The target is an Nmd3 N-terminal domain-containing protein from the Patescibacteria group, and the sequence shown may be just one of its domains. Its site spans loops, helices and strands, mixing charged and nonpolar side chains.

The target sequence is: MRNFFEKTSWPFPGSKKETTEFGKAKRDISVCEKCGAAFWQKSWHRRLEDIPDYEKENTHSGICPACQMIADNRYEGEIIIENVPEEKKGEIENLIGNFSETAFREDPMDRIISIQTVAKGMLRVLTTENQMAQQLAKKIKKTFKGKVSLTHSRRESTLRAKIILP

The starting binder is a nanobody of 121 residues: QVQLVESGGGLVQAGGSLRLSCAASGFTSLNYKMAWYRQAPGKEREWVAAIYSLGGNTRYADSVKGRFTISRDNAKNTVYLQMNSLKPEDTAVYYCNVETWGGARGDKDYWGQGTQVTVSA

Structure prediction before any mutation:
């Protein structure tokens, strides 16, 4: 009974040793415990049912690279959105949510890490992948008529976008 | 402050059905997993089913596959467990769980108070 209310998330057995290379080409399947994506034939698939040769005995559990980045708060893309009217905040969050679902279905490693209000009228969005941040910034610019500037840091391997709304 | 409220438990005859609900409030993480666990008297708590935040992915313990269905209503921030073809061995306290990770708060694990399911022979 008392153990019900303690932290119960189990780390993958051998998670550190296995997170550097999930799955082998043959019939090995690795499934991310956090997001449900499956690694098979050297690529990530959004779900196990998308894999034609599913076999339970060859399935391993682990934490995928994207969920590890999220847990470590490591990002390759950052978007700062300025001059956000309060009445538009929900619409922007909905656009980002829809973008996140589409991106996950195309590549489960493309993730939105967080959306944070960092000051009044200012949102900060973090992504696992830098091209994802660029694509999202363009979509926000087009939908909300913003002005976008981009900066790429090769030292940090990050892309930073600033969007100023009218 | 995160709150999880389970409902829908009760007494049902073997072969019957129940639908559990877990209403979640107070968390804003984009990266989370919602799950059901259960604990029968004298046994350790066991995982039953999970639903992931993206991609529509679900997972089930072997003991409930084909009988239980987990689903989510994002508008109500509520997860459901439809339990069909119930057996006496399904008798347990069912707990709702939300796991979140990342951000400034790190990994967090939230639990409801549980709802009793009793399946009579």
């Amino acid at each position: 009974m008392r153990n019900f209310f303690e932290k119960t998330s189990w780390p993958f057995p051998g998670s550190k040793k296995e997170t550097t290379e999930f799955g082998k080409a043959k019939r090995d399947i690795s499934v991310c415990e956090k997001c449900g994506a499956a690694f098979w034939q050297k690529s990530w698939h959004r779900r196990l049912e998308d894999i034609p040769d599913y076999e339970k005995e060859n399935t391993h559990s682990g934490i995928c690279p994207a969920c590890q980045m999220i847990a470590d708060n490591r990002y390759e893309g950052e978007i700062i959105i300025e001059n956000v009217p309060e009445e538009k905040k929900g619409e922007i969050e909905n656009l980002i949510g829809n973008f996140s679902e589409t991106a996950f279905r195309e590549d489960p490693m493309d993730r939105i890490i967080s959306i944070q209000t960092v000051a009044k009228g200012m949102l900060r969005v973090l992504t696992t992948e830098n091209q994802m941040a660029q694509q999202l910034a363009k979509k926000i610019k087009k939908t909300f008529k913003g002005k976008v500037s981009l900066t790429h840091s090769r030292r940090e391997s990050t892309l930073r976008a600033k969007i100023i709304l009218p | 402050q995160v709150q999880l409220v389970e409902s829908g438990g009760g007494l049902v005859q073997a072969g019957g059905s129940l639908r559990l609900s877990c209403a979640a409030s107070g968390f804003t993480s984009l990266n989370y997993k919602m799950a059901w666990y259960r604990q029968a008297p004298g046994k350790e708590r066991e995982w039953v089913a999970a639903i992931y935040s993206l991609g529509g992915n679900t997972r089930y313990a072997d003991s409930v596959k084909g009988r239980f269905t987990i689903s989510r209503d994002n508008a109500k921030n509520t997860v459901y467990l439809q339990m069909n073809s119930l057996k006496p061995e399904d008798t347990a306290v069912y707990y709702c769980n939300v796991e979140t990770w990342g951000g400034a708060r790190g990994d967090k694990d939230y639990w409801g108070q549980g709802t009793q399911v009793t399946v009579s022979a």

In the binder's CDR1, L30 lies against target I112, S114 and I115, while N31 hydrogen bonds to target R111 and nearby backbone. In CDR2, Y52 covers target K34, C35 and G36, and L54 rests by target F104. In CDR3, E99 and W101 both meet target K34.

Every structure and every effect on binding described here is computed, and none is measured. Each trial makes one or more replacements in the best binder so far, called the parent.

Is the interaction with the target likely to be reinforced by R105P? Yes, it is likely reinforced, and the variant becomes the parent. Neither arginine nor proline at this CDR3 position makes a lasting contact, and binder W101 even loses touch with target A71, so the contacts do not explain the gain. Proline may help by restricting the loop's shape.

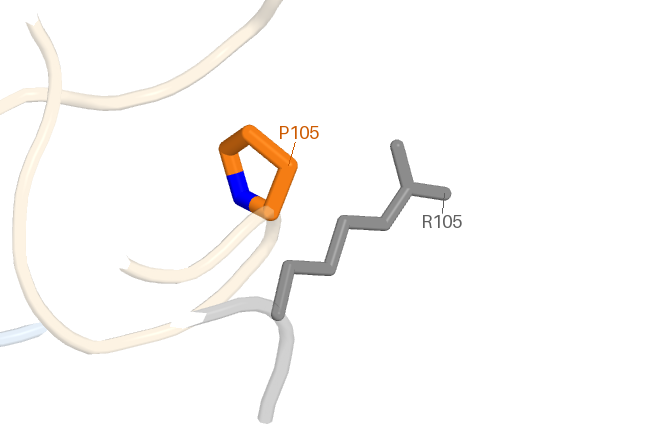
R105P is shown with the old side chain gray and the new one orange; target residues, blue in these close-ups, are here too distant to draw. The close-ups each come from a single predicted structure, whose polar contacts are dashed; the text follows the consensus of the predictions, so the two can differ.

Would the N31R+Y52T+L54P+N57I variant bind the target better or worse than the parent? Far worse, the prediction says. In the parent, binder N31 and N57 hydrogen bond to target backbone, while Y52 and L54 supply packing. The variant cannot be reliably placed on the target, so its contacts are unknown and no single replacement can be blamed.

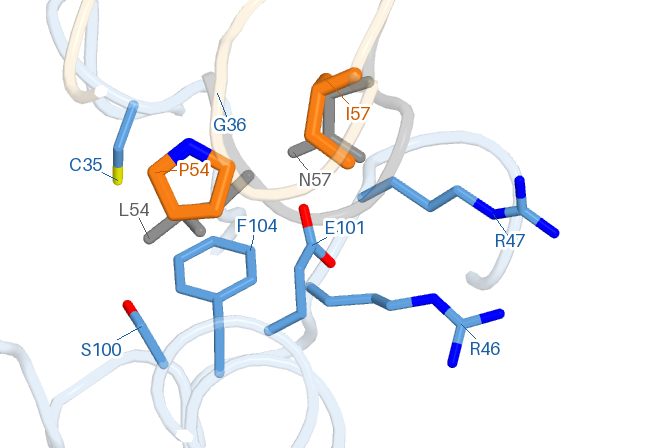
N57I and L54P are overlaid on the parent's pose near target C35, R47, E101 and F104.

Would Y52H+G55K+G102P+G103R likely compromise the binder's hold on the target? Yes, probably severely, and no dependable bound arrangement emerges. Besides shrinking the ring at binder position 52, this removes three glycines: G55, whose backbone bonds to target E101, and two in CDR3 that only graze the target. Lost flexibility or crowding could contribute.

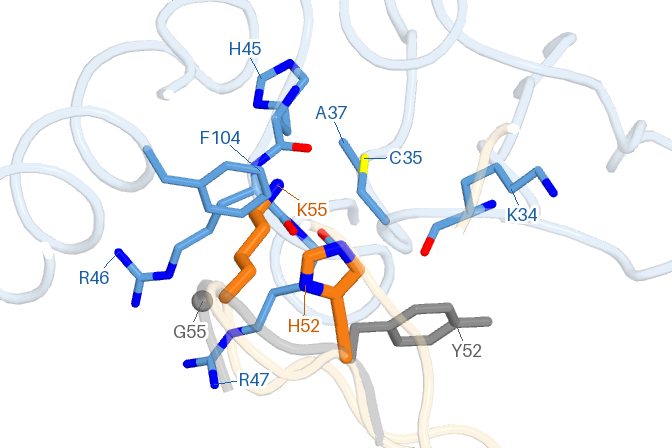
G55K and Y52H are overlaid on the parent's pose near target K34, C35, R46 and F104.

Can you tell whether the L54K variant binds less or more avidly than the parent? It is predicted to bind much less avidly. The leucine lies against S100, E101 and F104 on a target helix, whereas lysine keeps only F104. Binder N57 also loses its hydrogen bond to target G36. Although target E101 is acidic, no salt bridge forms, suggesting that this spot prefers nonpolar packing.

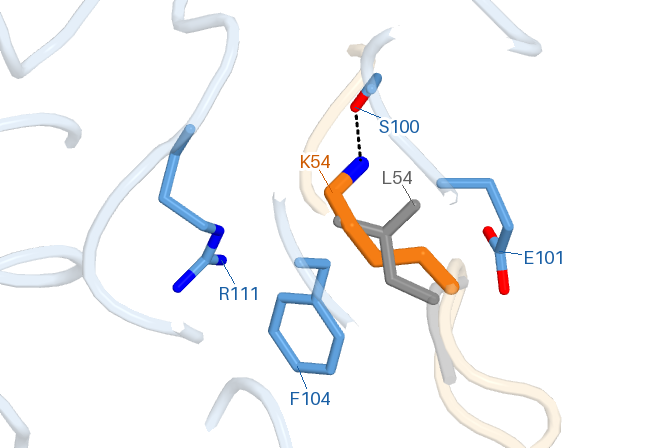
L54K is shown with target S100, E101, F104 and R111.

Does Y52R reduce the binder's affinity for the target? Yes, predicted affinity falls sharply. The tyrosine lies across target K34, C35 and G36, but with arginine the binder finds no convincing placement. This replacement stands alone, so position 52 clearly matters. A flexible, charged chain is probably a poor substitute for a ring laid against this stretch.

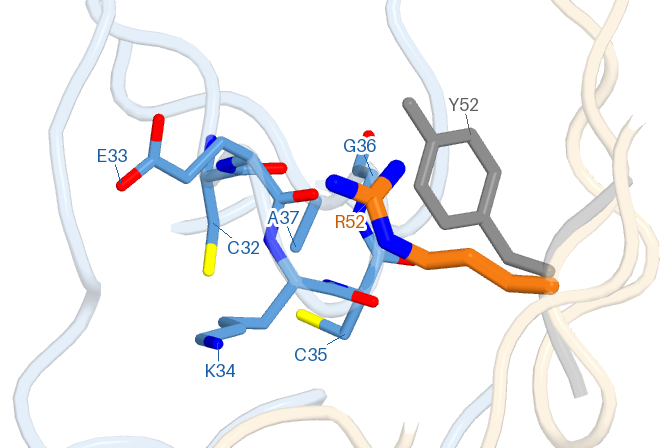
Y52R is overlaid on the parent's pose beside target residues C32 through A37.

Is N31R+G55L likely to reinforce the interaction? No, it likely undermines it badly, leaving the binder's position uncertain. Binder N31 touches target I70 and hydrogen bonds to target R111 and the backbone of I112 and I113. Arginine there might be repelled by target R111, and leucine might crowd the CDR2 turn, but the two effects cannot be separated.

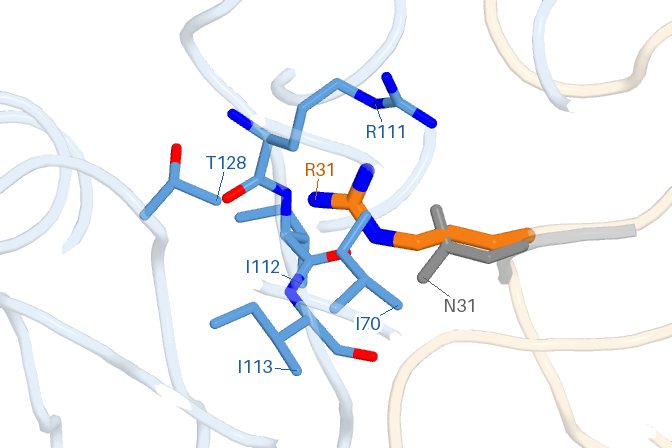
N31R is overlaid on the parent's pose near target I70, R111, I112 and I113.

Would Y52R+R59L bind better or worse than the parent? It is expected to bind far worse, again without a trustworthy placement. Leucine at binder position 59 cannot keep the arginine's salt bridge to target E49. Since Y52R is already very damaging alone, we learn only that R59L does not rescue it.

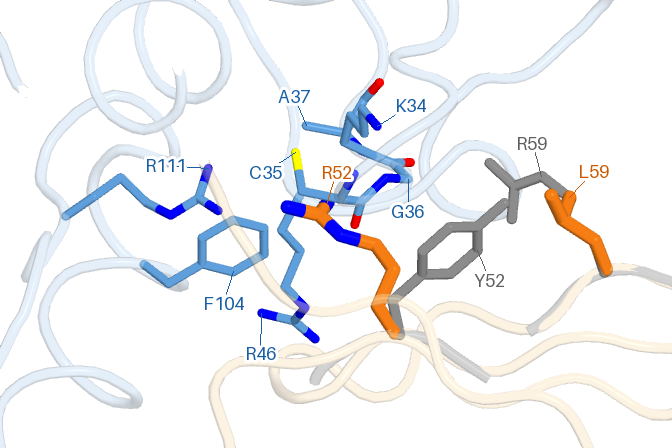
Y52R and R59L are overlaid on the parent's pose near target K34, C35, G36 and R46.

Would L30A+Y52N loosen the binder's hold? Yes, the modelled hold weakens greatly, and the new contacts cannot be read with confidence. Both side chains shrink, one where binder L30 meets target I112 and I115, the other where Y52 covers target K34 through G36. Lost packing at either patch is a plausible cause.

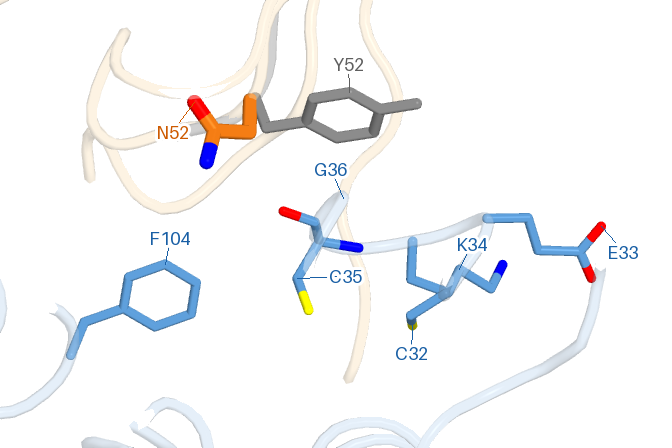
Y52N is overlaid on the parent's pose near target K34, C35, G36 and F104.

Would you expect Y52F+N57A to bind less or more avidly than the parent? More avidly, by the prediction, and both replacements carry forward. Phenylalanine keeps the tyrosine's packing and adds target F5. Alanine gives up hydrogen bonds to the backbone of target C35, G36 and R46, yet still touches target R47. Neither replacement can claim the gain alone, but those bonds and the tyrosine hydroxyl appear dispensable.

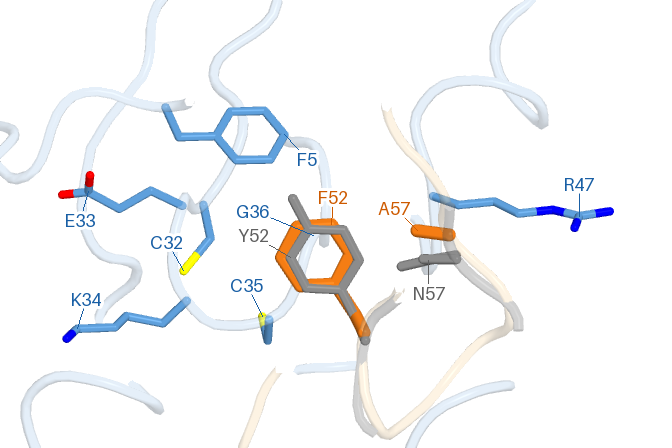
Y52F and N57A are shown with target F5, K34, C35, G36 and R47.

Does L54E+G56R reduce affinity? Yes, computed affinity decreases. Binder E54 stays against target F104 and hydrogen bonds to target S100, while R56 forms a salt bridge with target E101 where glycine offered almost no contact. However, target E101 loses its packing with binder position 54 and its bond to the G55 backbone. The new polar pairs apparently do not repay those losses.

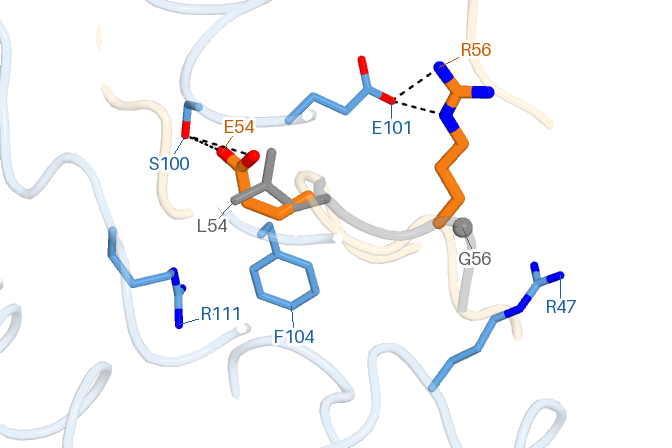
L54E and G56R are shown with target R47, S100, E101 and F104.

Is the interaction likely to be strengthened by N31L+F52Y+A57S+W101F? No, it is likely much weakened. Binder L31 touches only target C35, abandoning the asparagine's hydrogen bonds, and binder K33 and G55 lose theirs too. There are gains: Y52 bonds to the backbone of target E33, S57 and T58 bond to target E49, and F101 adds target A71. Losing the network around binder N31 may outweigh these, though this trial does not isolate it.

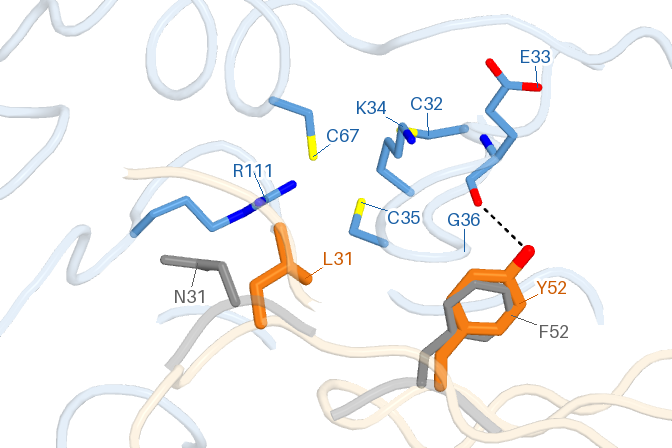
F52Y and N31L are shown with target E33, K34, C35, G36 and R111.

Would L30F+K33R+F52L+G103D bind better or worse than the parent? Far worse, according to the prediction, and in a shifted position. Binder F30 reaches further, adding target I96, G97 and S100, but L52 keeps only target C35 from the ring's broad footprint. Binder R33 loses the lysine's bond to target E33, D103 merely brushes target N73, and A57 leaves target R47. The loss fits a need for an aromatic ring at position 52, without proving it.

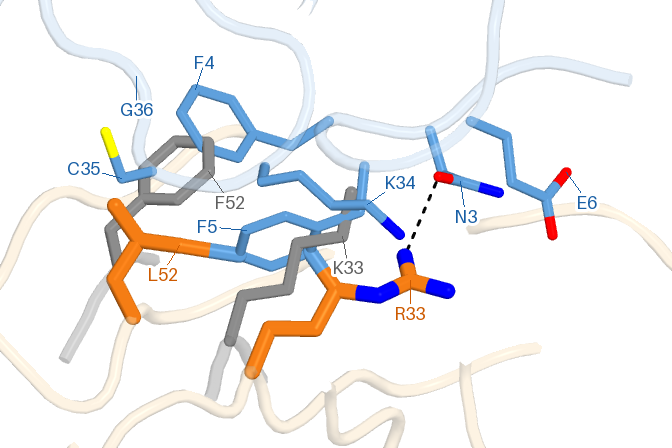
F52L and K33R are shown with target F4, F5, K34, C35 and G36.

Would A104G likely compromise the binder's hold? That is unlikely; the predicted hold stays about the same, and the parent is kept. This CDR3 alanine only skims target Q116, and glycine makes no persistent contact. A salt bridge appears between binder D107 and target K34, with no evident benefit.

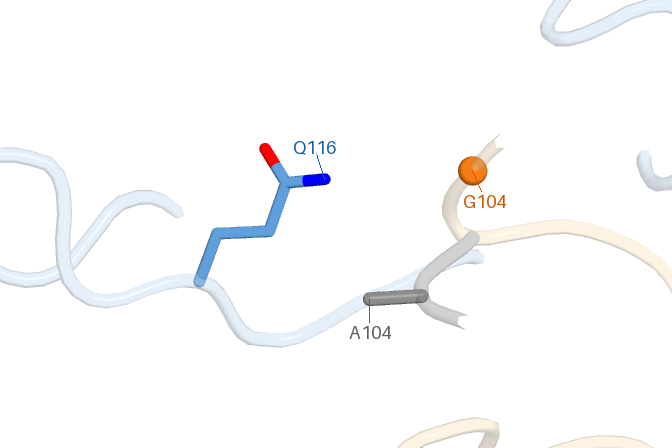
A104G is shown with target Q116.

Does the K33N+L54D+R59W+W101M variant bind less or more avidly? Much less avidly in the prediction, which yields no reliable complex. The replacements disturb several parent contacts at once: binder K33 with target E33, L54 with target E101 and F104, R59 with target L48 and E49, and W101 with target K34, C67 and I70. The damage cannot be apportioned among them.

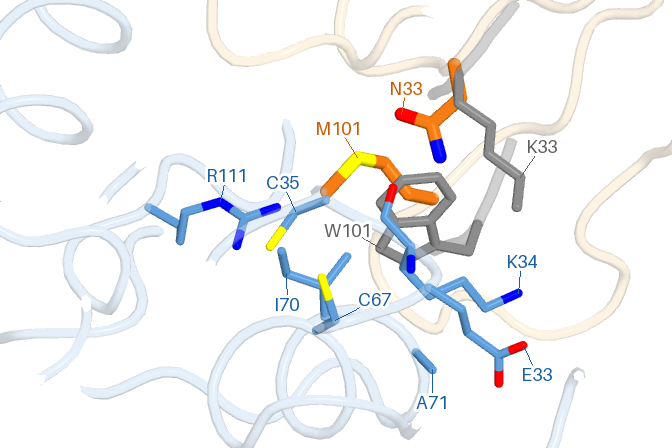
W101M and K33N are overlaid on the parent's pose near target E33, K34, C67 and I70.

Does L54D alone reduce affinity? Yes, the expected affinity drops steeply. Aspartate still touches target F104 but no longer target E101, which also loses its bond to the binder's G55 backbone. Repulsion from that glutamate may contribute, but lysine fails here too. The broader inference is that either charge is costly against target F104.

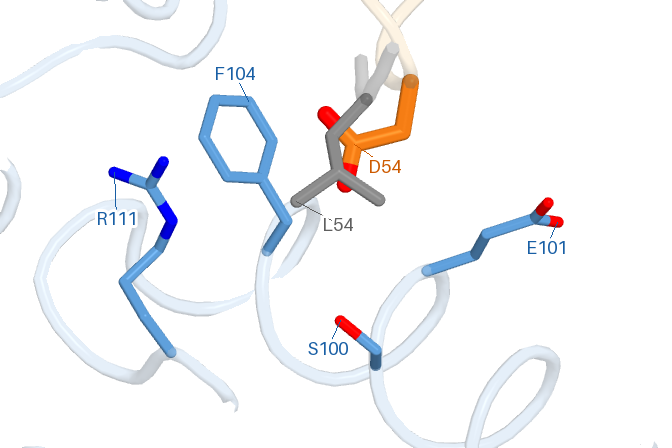
L54D is shown with target S100, E101, F104 and R111.

Is the interaction likely to be reinforced by L30F+K33A+G55S+W101F? Yes, it is likely reinforced, and this variant becomes the parent. Binder F30 keeps target I112 and I115 and adds I96 and G97, covering more of a nonpolar patch. Binder A33 trades the bond to target E33 for contact with target M1. At position 55, serine replaces the backbone bond to target E101 with a bond to the backbone of target C35, and nestles against target G36, R46 and F104. Binder F101 keeps the tryptophan's partners and adds target A71.

The binder also shifts. Its framework W47 meets target R2, its A50 meets target F4 and its L54 meets target R111, while its A57 leaves target R47 and its E99 loses the salt bridge to target K34. Shortening binder K33 may make room for the target's N-terminus. Still, the credit belongs to the set, especially as L30F and W101F each appear in an earlier losing combination.

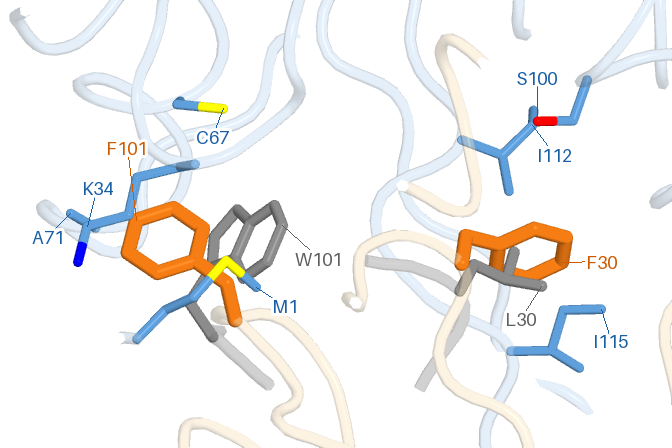
W101F and L30F are shown with target K34, C67, A71, I112 and I115.

Would G56D bind better or worse than the parent? Neither; predicted binding is about the same, so the parent stays. Aspartate keeps the glycine's backbone hydrogen bond to target R47 and adds a salt bridge to target R46, while binder K76 pairs with target E101. Such charge pairs may only just repay the cost of shedding water.

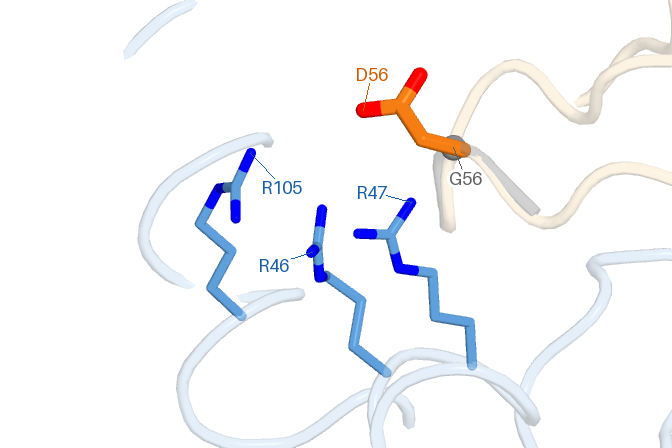
G56D is shown with target R46, R47 and R105.

Would S55N likely compromise the binder's hold? Yes, the predicted hold is far weaker. Asparagine keeps the bond to target C35 and adds bonds to target R46 and R47, but no longer lies against target G36. Binder G56 loses its bond to target R47, which binder A57 now touches, and binder Y37 replaces W47 against target R2. The contacts alone do not explain so large a loss, though the longer side chain may strain a snug turn.

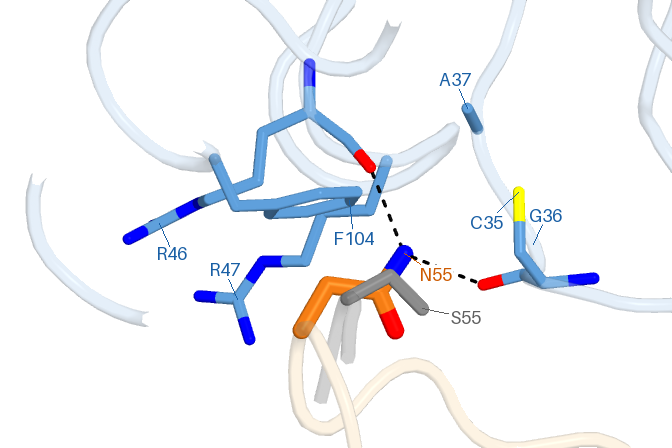
S55N is shown with target C35, G36, R46, R47 and F104.

The best design overall carries L30F+K33A+Y52F+G55S+N57A+W101F+R105P and is predicted to bind far better than the starting nanobody, with a confidently modelled interface.

Its sequence is: QVQLVESGGGLVQAGGSLRLSCAASGFTSFNYAMAWYRQAPGKEREWVAAIFSLSGATRYADSVKGRFTISRDNAKNTVYLQMNSLKPEDTAVYYCNVETFGGAPGDKDYWGQGTQVTVSA

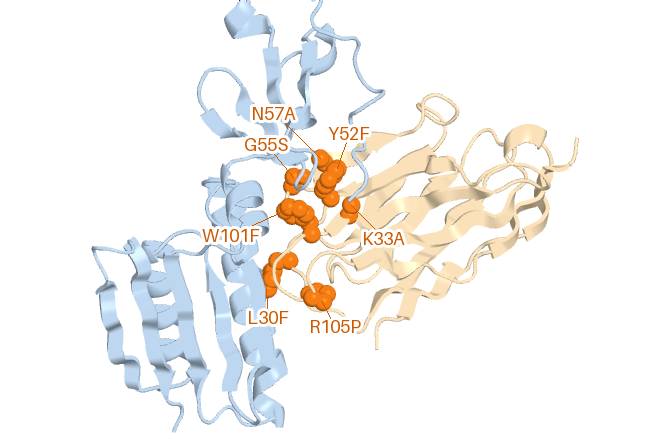
The whole final complex is shown with the target pale blue, the binder pale orange and the side chains that differ from the start as orange spheres.

Against this target, the predictions favor nonpolar packing centered on CDR2, and single replacements give the firmest evidence. Binder position 52 wants an aromatic ring over target K34 through G36, with phenylalanine also reaching target F4 and F5. Position 54 wants an uncharged, hydrophobic side chain such as leucine against target F104. Position 55 wants something small, with serine able to bond to the backbone of target C35.

With support only from combined replacements, the predictions also favor phenylalanine at binder position 30 against target I96, I112 and I115, phenylalanine at 101 against target C67, I70 and A71, and alanine at 33 and 57. In that arrangement, binder A33, A35, W47, A50, R59 and E99 cradle the target's N-terminal residues, while binder G56 and T58 hydrogen bond to target R47 and E49. Proline at binder position 105 helps without any lasting contact.

The choices to avoid are arginine at binder position 52, either charge at 54 and asparagine at 55, where other large residues are also suspect. Extra salt bridges bring no predicted gain in these trials, so the better prospect is to preserve the aromatic and leucine packing and keep the CDR2 turn compact.